Client: The target is a bacterial arsenate reductase: MGLKVYEYSKCSTCVKALKFLDTKKVKYEKLPIVEQPPTLKELKTMLSYLEEQGGSFKNLFNTSGQLYREFGISDKLKAGMTETEALKLLAANGKLIKRPFILSDKTGTVGFKEDVWKKLFTK

The starting nanobody is: EVQLVESGGGLVQPGRSLTLSCAASGFTVSDFFMGWYRQAPGKQRELVAAIGKTGTYYADSVKGRFTISRDNAKNSIYLQMNSLRPEDTALYYCAADDLLRLKIYWGQGTQVTVSS

This is the structural model for those sequences.
């Protein structure tokens, strides 16, 4: 049982998330999301967790990112980008993936919301 | 070499129709996200209509008036523009989006002018 955290060091949300985990003394493996993005298998696993929470594959995208805007990803999603196309695109382009990307064999989430994380990591 | 050649632009009166065509070479249109963009003077270029493998997209301003289509045998896409309005006046661009390489190929554009 290992927790993987895919993050980007210049992302303030990622810094907050890592500080949260460190304060709670949670062990994790830190991975650079741009240089070593989640694999296609890991993206599919995360998607399963997000769908259980009422989300979709669209939630995997870093919608505030420059690459997302430059290549009109929002419009392509509206024009019927398939789940398969999206997952392949994300696996090839770590800059497009919403961070932090937190995955274990029991749970997964993207982004940092302290209230949500308190429930996930406090028993 | 990827090339896109638009045609069909012109001057028309409000309420009339035009069909824009985009002939593609160097790739197969069914393999790409294909789209029509437009740019009015002083405005940013905006997506008007797009066609992917499973669906189409239309900007709210053109829904019900414009129809994008694809003819794989002619390796072309089309934009049927009905009930044209002066606000539709713009330079219209055909675009092919290589999603896997994050690269967009553009045509030279064809001018549509809707005026009395």
């Amino acid at each position: 049982m290992g927790l993987k955290v895919y993050e980007y060091s210049k992302c303030s949300t990622c810094v907050k998330a890592l500080k949260f985990l460190d304060t709670k003394k949670v062990k994790y493996e830190k991975l650079p999301i741009v240089e070593q993005p989640p694999t296609l298998k890991e993206l599919k696993t995360m998607l399963s967790y997000l769908e259980e929470q009422g989300g979709s594959f669209k939630n995997l995208f870093n919608t505030s990112g420059q690459l997302y805007r430059e290549f009109g990803i929002s419009d392509k999603l509206k024009a019927g980008m398939t789940e398969t196309e999206a997952l392949k695109l994300l696996a090839a382009n770590g800059k497009l993936i919403k961070r932090p990307f937190i995955l274990s064999d029991k749970t997964g989430t993207v982004g940092f919301k302290e209230d949500v994380w308190k429930k996930l990591f406090t028993k | 070499e990827v090339q896109l050649v638009e045609s069909g632009g012109g001057l028309v009166q409000p309420g009339r129709s035009l069909t824009l065509s985009c002939a593609a070479s160097g790739f197969t249109v069914s393999d790409f996200f294909m789209g029509w963009y437009r740019q009015a003077p002083g405005k940013q270029r905006e997506l008007v209509a797009a066609i992917g493998k499973t669906g189409t997209y239309y900007a709210d301003s053109v829904k019900g008036r414009f129809t994008i289509s694809r003819d794989n045998a002619k390796n072309s896409i089309y934009l049927q523009m009905n009930s044209l309005r002066p606000e539709d006046t713009a330079l219209y661009y055909c675009a092919a989006d290589d999603l896997l390489r994050l690269k967009i190929y553009w045509g030279q554009g064809t001018q549509v002018t809707v005026s009395s």

Consultant: Every structure and change in binding discussed here is predicted, not measured.

Client: Take binder Lys103 to Gly. True or false: it binds less well than the start.

Consultant: True; predicted binding is far weaker. This CDR3 lysine only grazes target Phe71, so contacts don't explain the loss. Glycine may loosen the loop. The start remains the working design until a mutant improves on it.

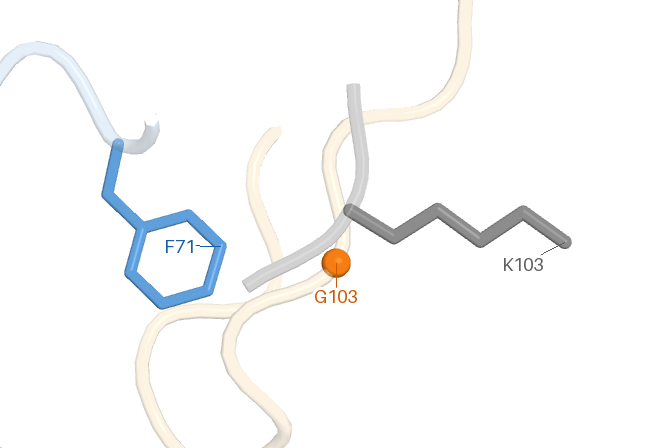
Lys103 to Gly near target Phe71, with the old side chain gray, the new orange and the target blue. In every panel, a dashed line is a polar contact in that particular model; the description keeps to bonds found in a majority of the models.

Client: Which way does Leu99 to Lys shift affinity?

Consultant: Sharply downward, in the prediction. This CDR3 leucine rests against target Lys76 and Met81. Lysine would put a positive charge beside another, which may be why no reliable pose emerges.

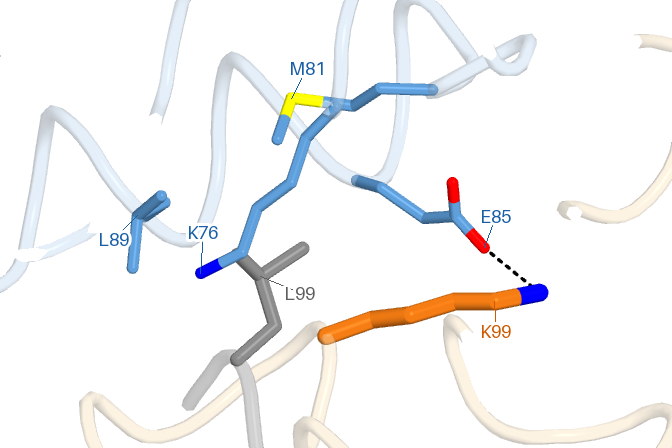
Leu99 to Lys, with target Lys76, Met81, Glu85 and Leu89.

Client: Is binding impaired by Phe33 to Gln?

Consultant: No, it's predicted to be preserved. The CDR1 ring lies against target Lys76, Ala79 and Met81. Glutamine keeps the first two and hydrogen-bonds to the Lys76 backbone. Elsewhere, binder Ala50 gains contact with target Ala79, while binder Thr54 and Leu102 lose target Gly80 and Leu67, respectively. The trade looks even, and Phe33 stays.

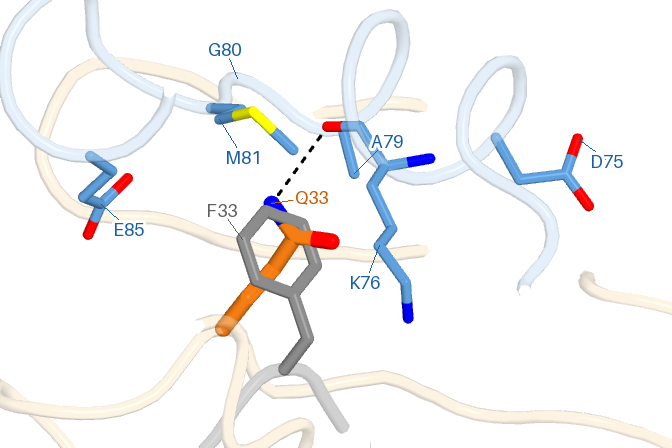
Phe33 to Gln, with target Lys76, Ala79 and Met81.

Client: Does the Phe33 to Asn mutant lose or gain affinity?

Consultant: It loses a great deal of predicted affinity and cannot be placed confidently. Asparagine is a carbon shorter than glutamine, so it probably fails to reach the surface the ring covers.

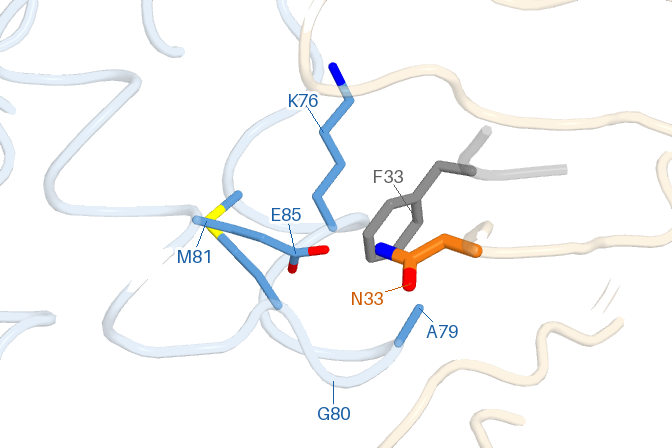
Phe33 to Asn, with target Lys76, Ala79 and Met81.

Client: True or false: Asp97 to Pro weakens binding.

Consultant: True, and severely, as modelled. This CDR3 aspartate forms a salt bridge with target Lys76. Proline removes the charge but also constrains the backbone, so the bridge alone may not be the cause.

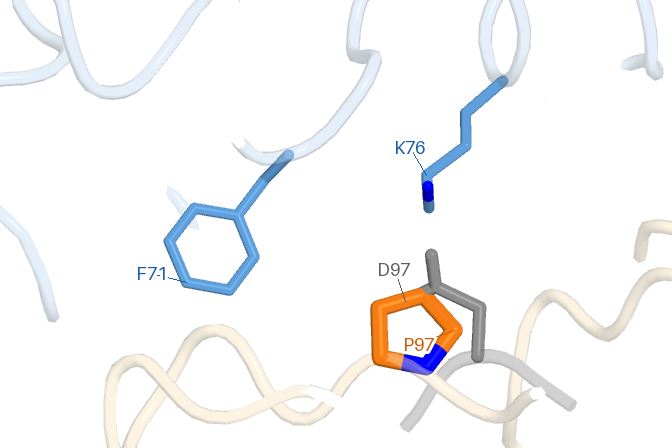
Asp97 to Pro, with target Phe71 and Lys76.

Client: Predict the direction for Tyr57 to Met, Leu99 to Lys and Leu102 to Tyr together.

Consultant: Downward; predicted affinity drops steeply. In the working design, CDR2's Tyr57 covers target Lys78 and Ala79, and CDR3's Leu102 nestles among target Leu67, Phe71, Leu89 and Asn93. The mutant has no dependable pose. Lysine at 99 is damaging alone, so the other mutations can't be judged.

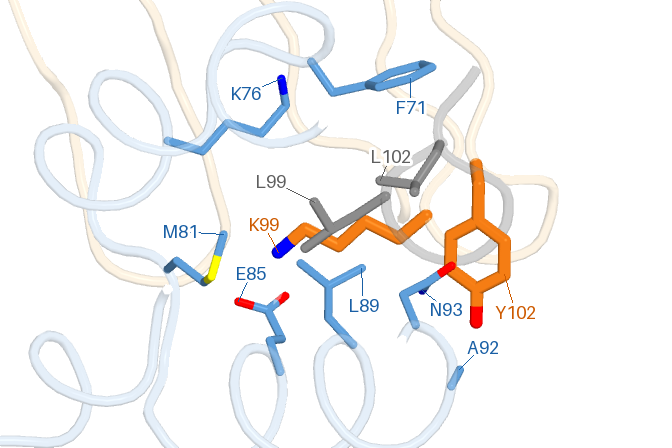
Leu102 to Tyr and Leu99 to Lys, overlaid on the earlier pose, with target Phe71, Lys76 and Leu89.

Client: Is binding impaired by combining Gly55 to Ser, Asp97 to Asn and Lys103 to Tyr?

Consultant: Yes, predicted binding is greatly impaired. Neutral asparagine gives up the salt bridge to target Lys76, while binder Gly55, in CDR2, and Lys103 originally just brush the target. No single mutation can be blamed.

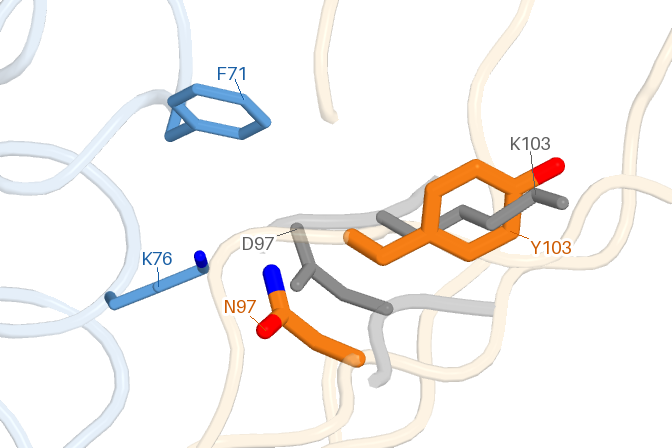
Asp97 to Asn and Lys103 to Tyr, with target Phe71 and Lys76.

Client: Does Leu102 to Val lose or gain affinity?

Consultant: It loses predicted affinity. Leucine reaches into the largely hydrophobic patch around target Leu67, Phe71 and Leu89. The shorter valine may fill it less well, though its placement is uncertain.

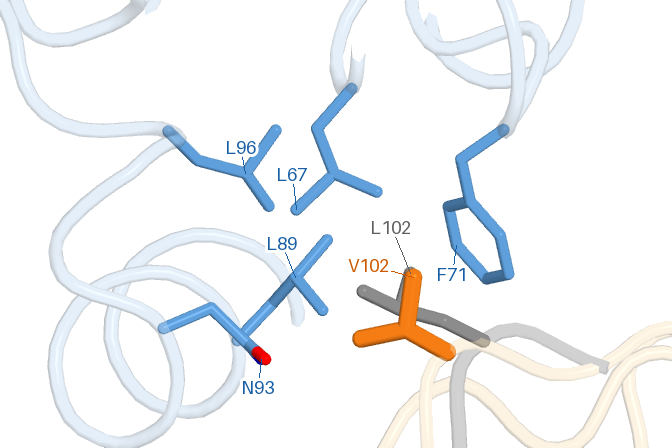
Leu102 to Val, with target Leu67, Phe71, Leu89 and Asn93.

Client: True or false: with Phe33 to Thr, binding falls short of the working design.

Consultant: True, it's expected to bind less well. Like asparagine, threonine is probably too short to replace the ring against target Lys76, Ala79 and Met81.

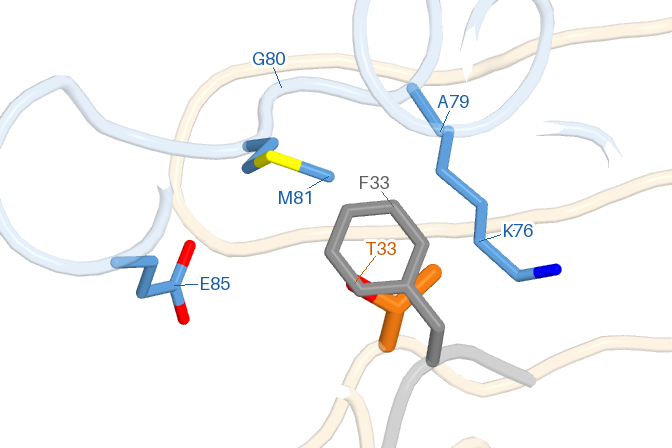
Phe33 to Thr, with target Lys76, Ala79 and Met81.

Client: Which way does Leu99 to Ala move affinity?

Consultant: Downward; affinity is expected to drop. A methyl group presumably cannot match leucine's packing against target Lys76 and Met81, although it costs less than a charged lysine.

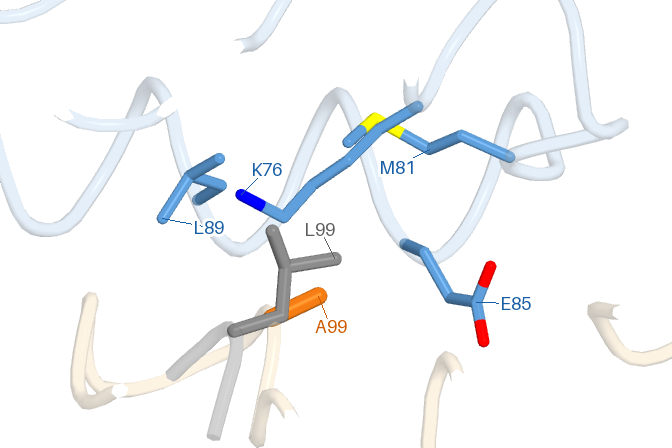
Leu99 to Ala, with target Lys76 and Met81.

Client: Is binding impaired by Phe33 to Asn, Tyr57 to Glu and Leu102 to Ile together?

Consultant: Yes, heavily, in the prediction. All three original side chains lie against the target, and the mutant finds no trustworthy placement. Asparagine at 33 is very costly alone and could account for the loss.

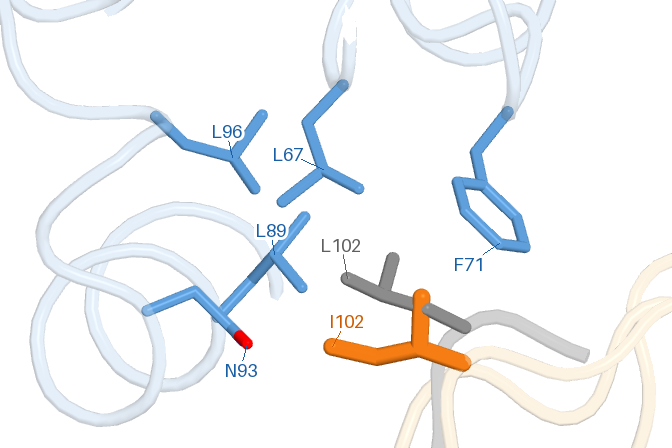
Leu102 to Ile, overlaid on the earlier pose, with target Leu67, Phe71, Leu89 and Asn93.

Client: Does the Lys53 to Asn mutant lose or gain affinity?

Consultant: It loses computed affinity. This CDR2 lysine hardly meets target Glu85, and the mutant's pose is unresolved, so contacts offer no clear explanation.

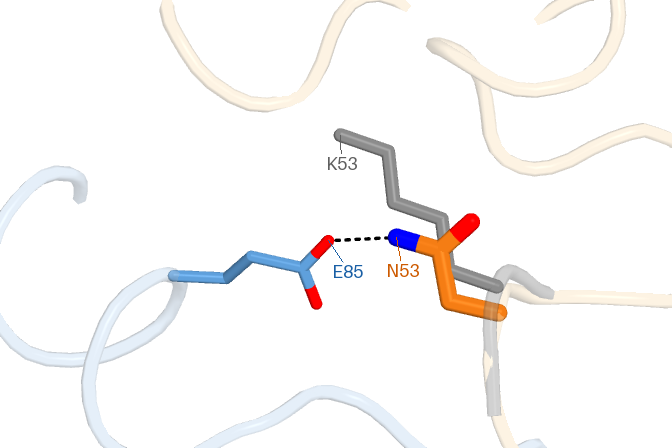
Lys53 to Asn, with target Glu85.

Client: True or false: combining Phe33 to Asn, Thr56 to Tyr and Tyr57 to Phe weakens binding.

Consultant: True; modelled binding is much weaker, with no settled pose. CDR2's Thr56 originally only skims target Lys78 and Ala79. Asparagine at 33 is again a sufficient suspect, so little can be said about the other two.

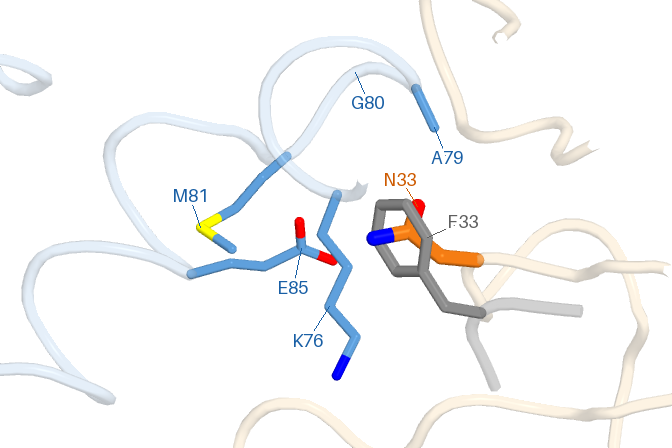
Phe33 to Asn, with target Lys76, Ala79 and Met81.

Client: Predict the direction in which Tyr57 to Asn shifts affinity.

Consultant: Upward; predicted affinity rises greatly. Asparagine keeps tyrosine's contacts with target Lys78 and Ala79 and adds a hydrogen bond to target Asp75. A compact amide seems to suit this polar stretch of helix. This mutant becomes the working design.

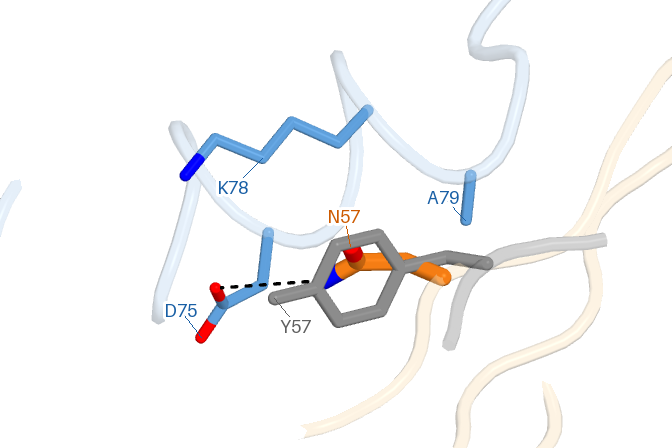
Tyr57 to Asn, with target Asp75, Lys78 and Ala79.

Client: Is binding impaired by adding Ala50 to Leu?

Consultant: Not at all; it's predicted to be enhanced. This CDR2 alanine scarcely reaches target Ala79, whereas leucine lies against Asp75, Lys76 and Ala79, probably filling a gap. Binder Leu100 also gains target Leu89, although binder Gly52 loses a backbone hydrogen bond to target Ala79 and binder Lys53 loses its packing against target Glu85. Leu50 joins Asn57 in the working design.

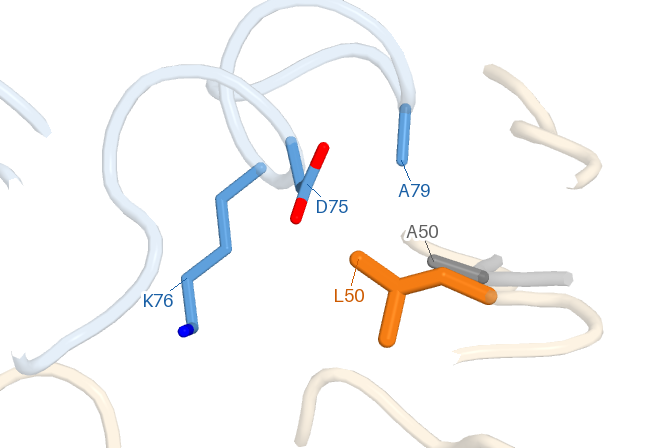
Ala50 to Leu, with target Asp75, Lys76 and Ala79.

Client: With Phe32 to Asn, Asp97 to Val and Leu102 to Val, does it lose or gain affinity?

Consultant: It gains predicted affinity. Position 32, in CDR1, has no lasting target contact before or after. Val97 gives up the salt bridge but still touches target Lys76 and adds Phe71. Val102 keeps target Leu67 and Phe71, exchanging Leu89 for Asn93. Binder Leu99 leaves target Lys76 for Phe71, binder Ile104 also meets that ring, and binder Leu100's backbone hydrogen-bonds to target Asn93.

CDR3 appears to regroup into a hydrophobic cluster around target Phe71. Valine at 102 is unfavorable alone in the starting design, so context probably matters, and no single mutation earns the credit. All three are carried forward.

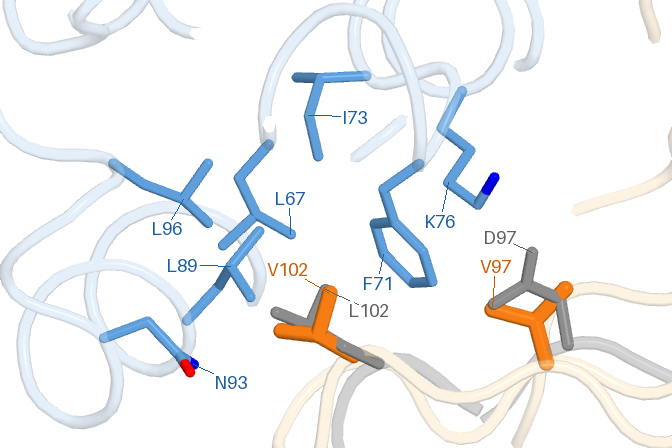
Leu102 to Val and Asp97 to Val, with target Leu67, Phe71, Lys76 and Asn93.

Client: True or false: with Lys53 to Gln, the binder no longer binds as well as the working design.

Consultant: False; it's expected to bind about as well. Both side chains only graze target Glu85, so the positive charge seems dispensable here. Lys53 stays.

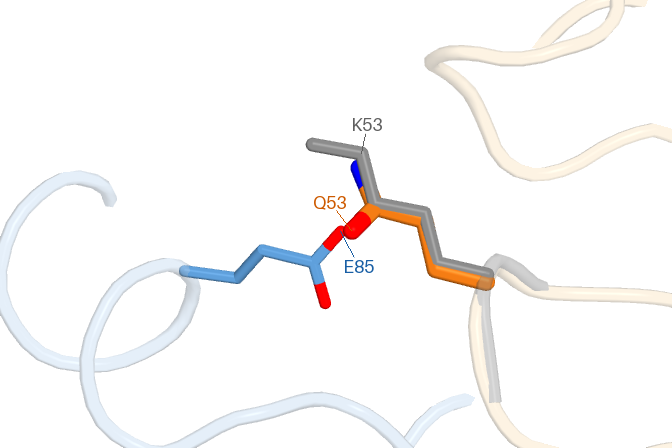
Lys53 to Gln, with target Glu85.

Client: Which way does Leu50 to Tyr shift affinity?

Consultant: Far downward, as computed. Tyrosine keeps target Asp75 and Lys76 and hydrogen-bonds to the latter, but loses Ala79. Binder Asn57's hydrogen bond also moves from the backbone of target Asp75 to its side chain. The ring may be too bulky for the space leucine fills, and Leu50 stays.

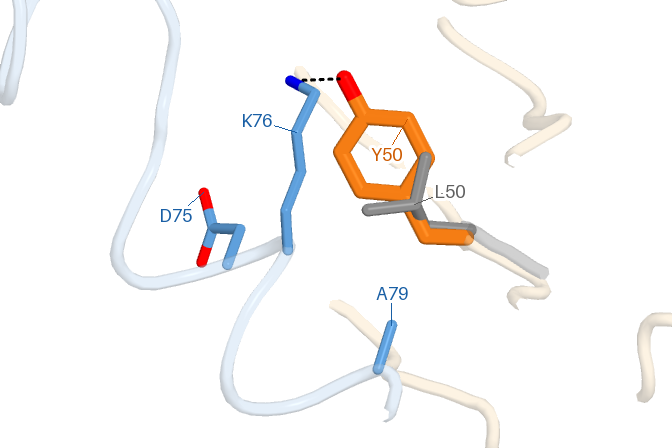
Leu50 to Tyr, with target Asp75, Lys76 and Ala79.

Client: Which design is best overall?

Consultant: The one carrying Phe32 to Asn, Ala50 to Leu, Tyr57 to Asn, Asp97 to Val and Leu102 to Val. It is predicted to bind far better than the start, with a confidently modelled interface.

Its sequence is: EVQLVESGGGLVQPGRSLTLSCAASGFTVSDNFMGWYRQAPGKQRELVALIGKTGTNYADSVKGRFTISRDNAKNSIYLQMNSLRPEDTALYYCAAVDLLRVKIYWGQGTQVTVSS

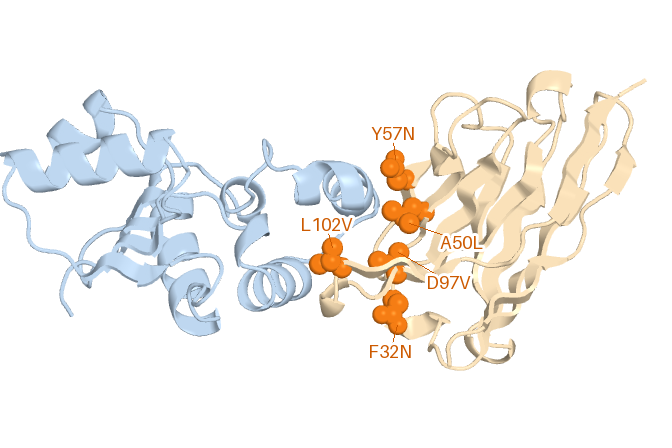
The final complex, with the target pale blue, the binder pale orange and the mutated side chains as orange spheres.

Client: What does this target want from a binder?

Consultant: The predictions favor covering two neighboring surfaces. Along the target helix bearing Asp75, Lys76 and Ala79, they favor a small hydrogen-bonding asparagine at binder position 57, a medium-sized leucine at 50, and a side chain with reach at 33, either phenylalanine or glutamine. Around target Phe71 and Leu89, they favor an aliphatic CDR3: Val97, Leu99, Leu100, Val102 and Ile104, with the valines supported only in combination.

They disfavor short polar residues at binder position 33, tyrosine at 50, asparagine at 53, lysine or alanine at 99, proline at 97 and glycine at 103. Fit seems to matter more than any one polar contact: a salt bridge can be given up, and an added hydrogen bond need not help.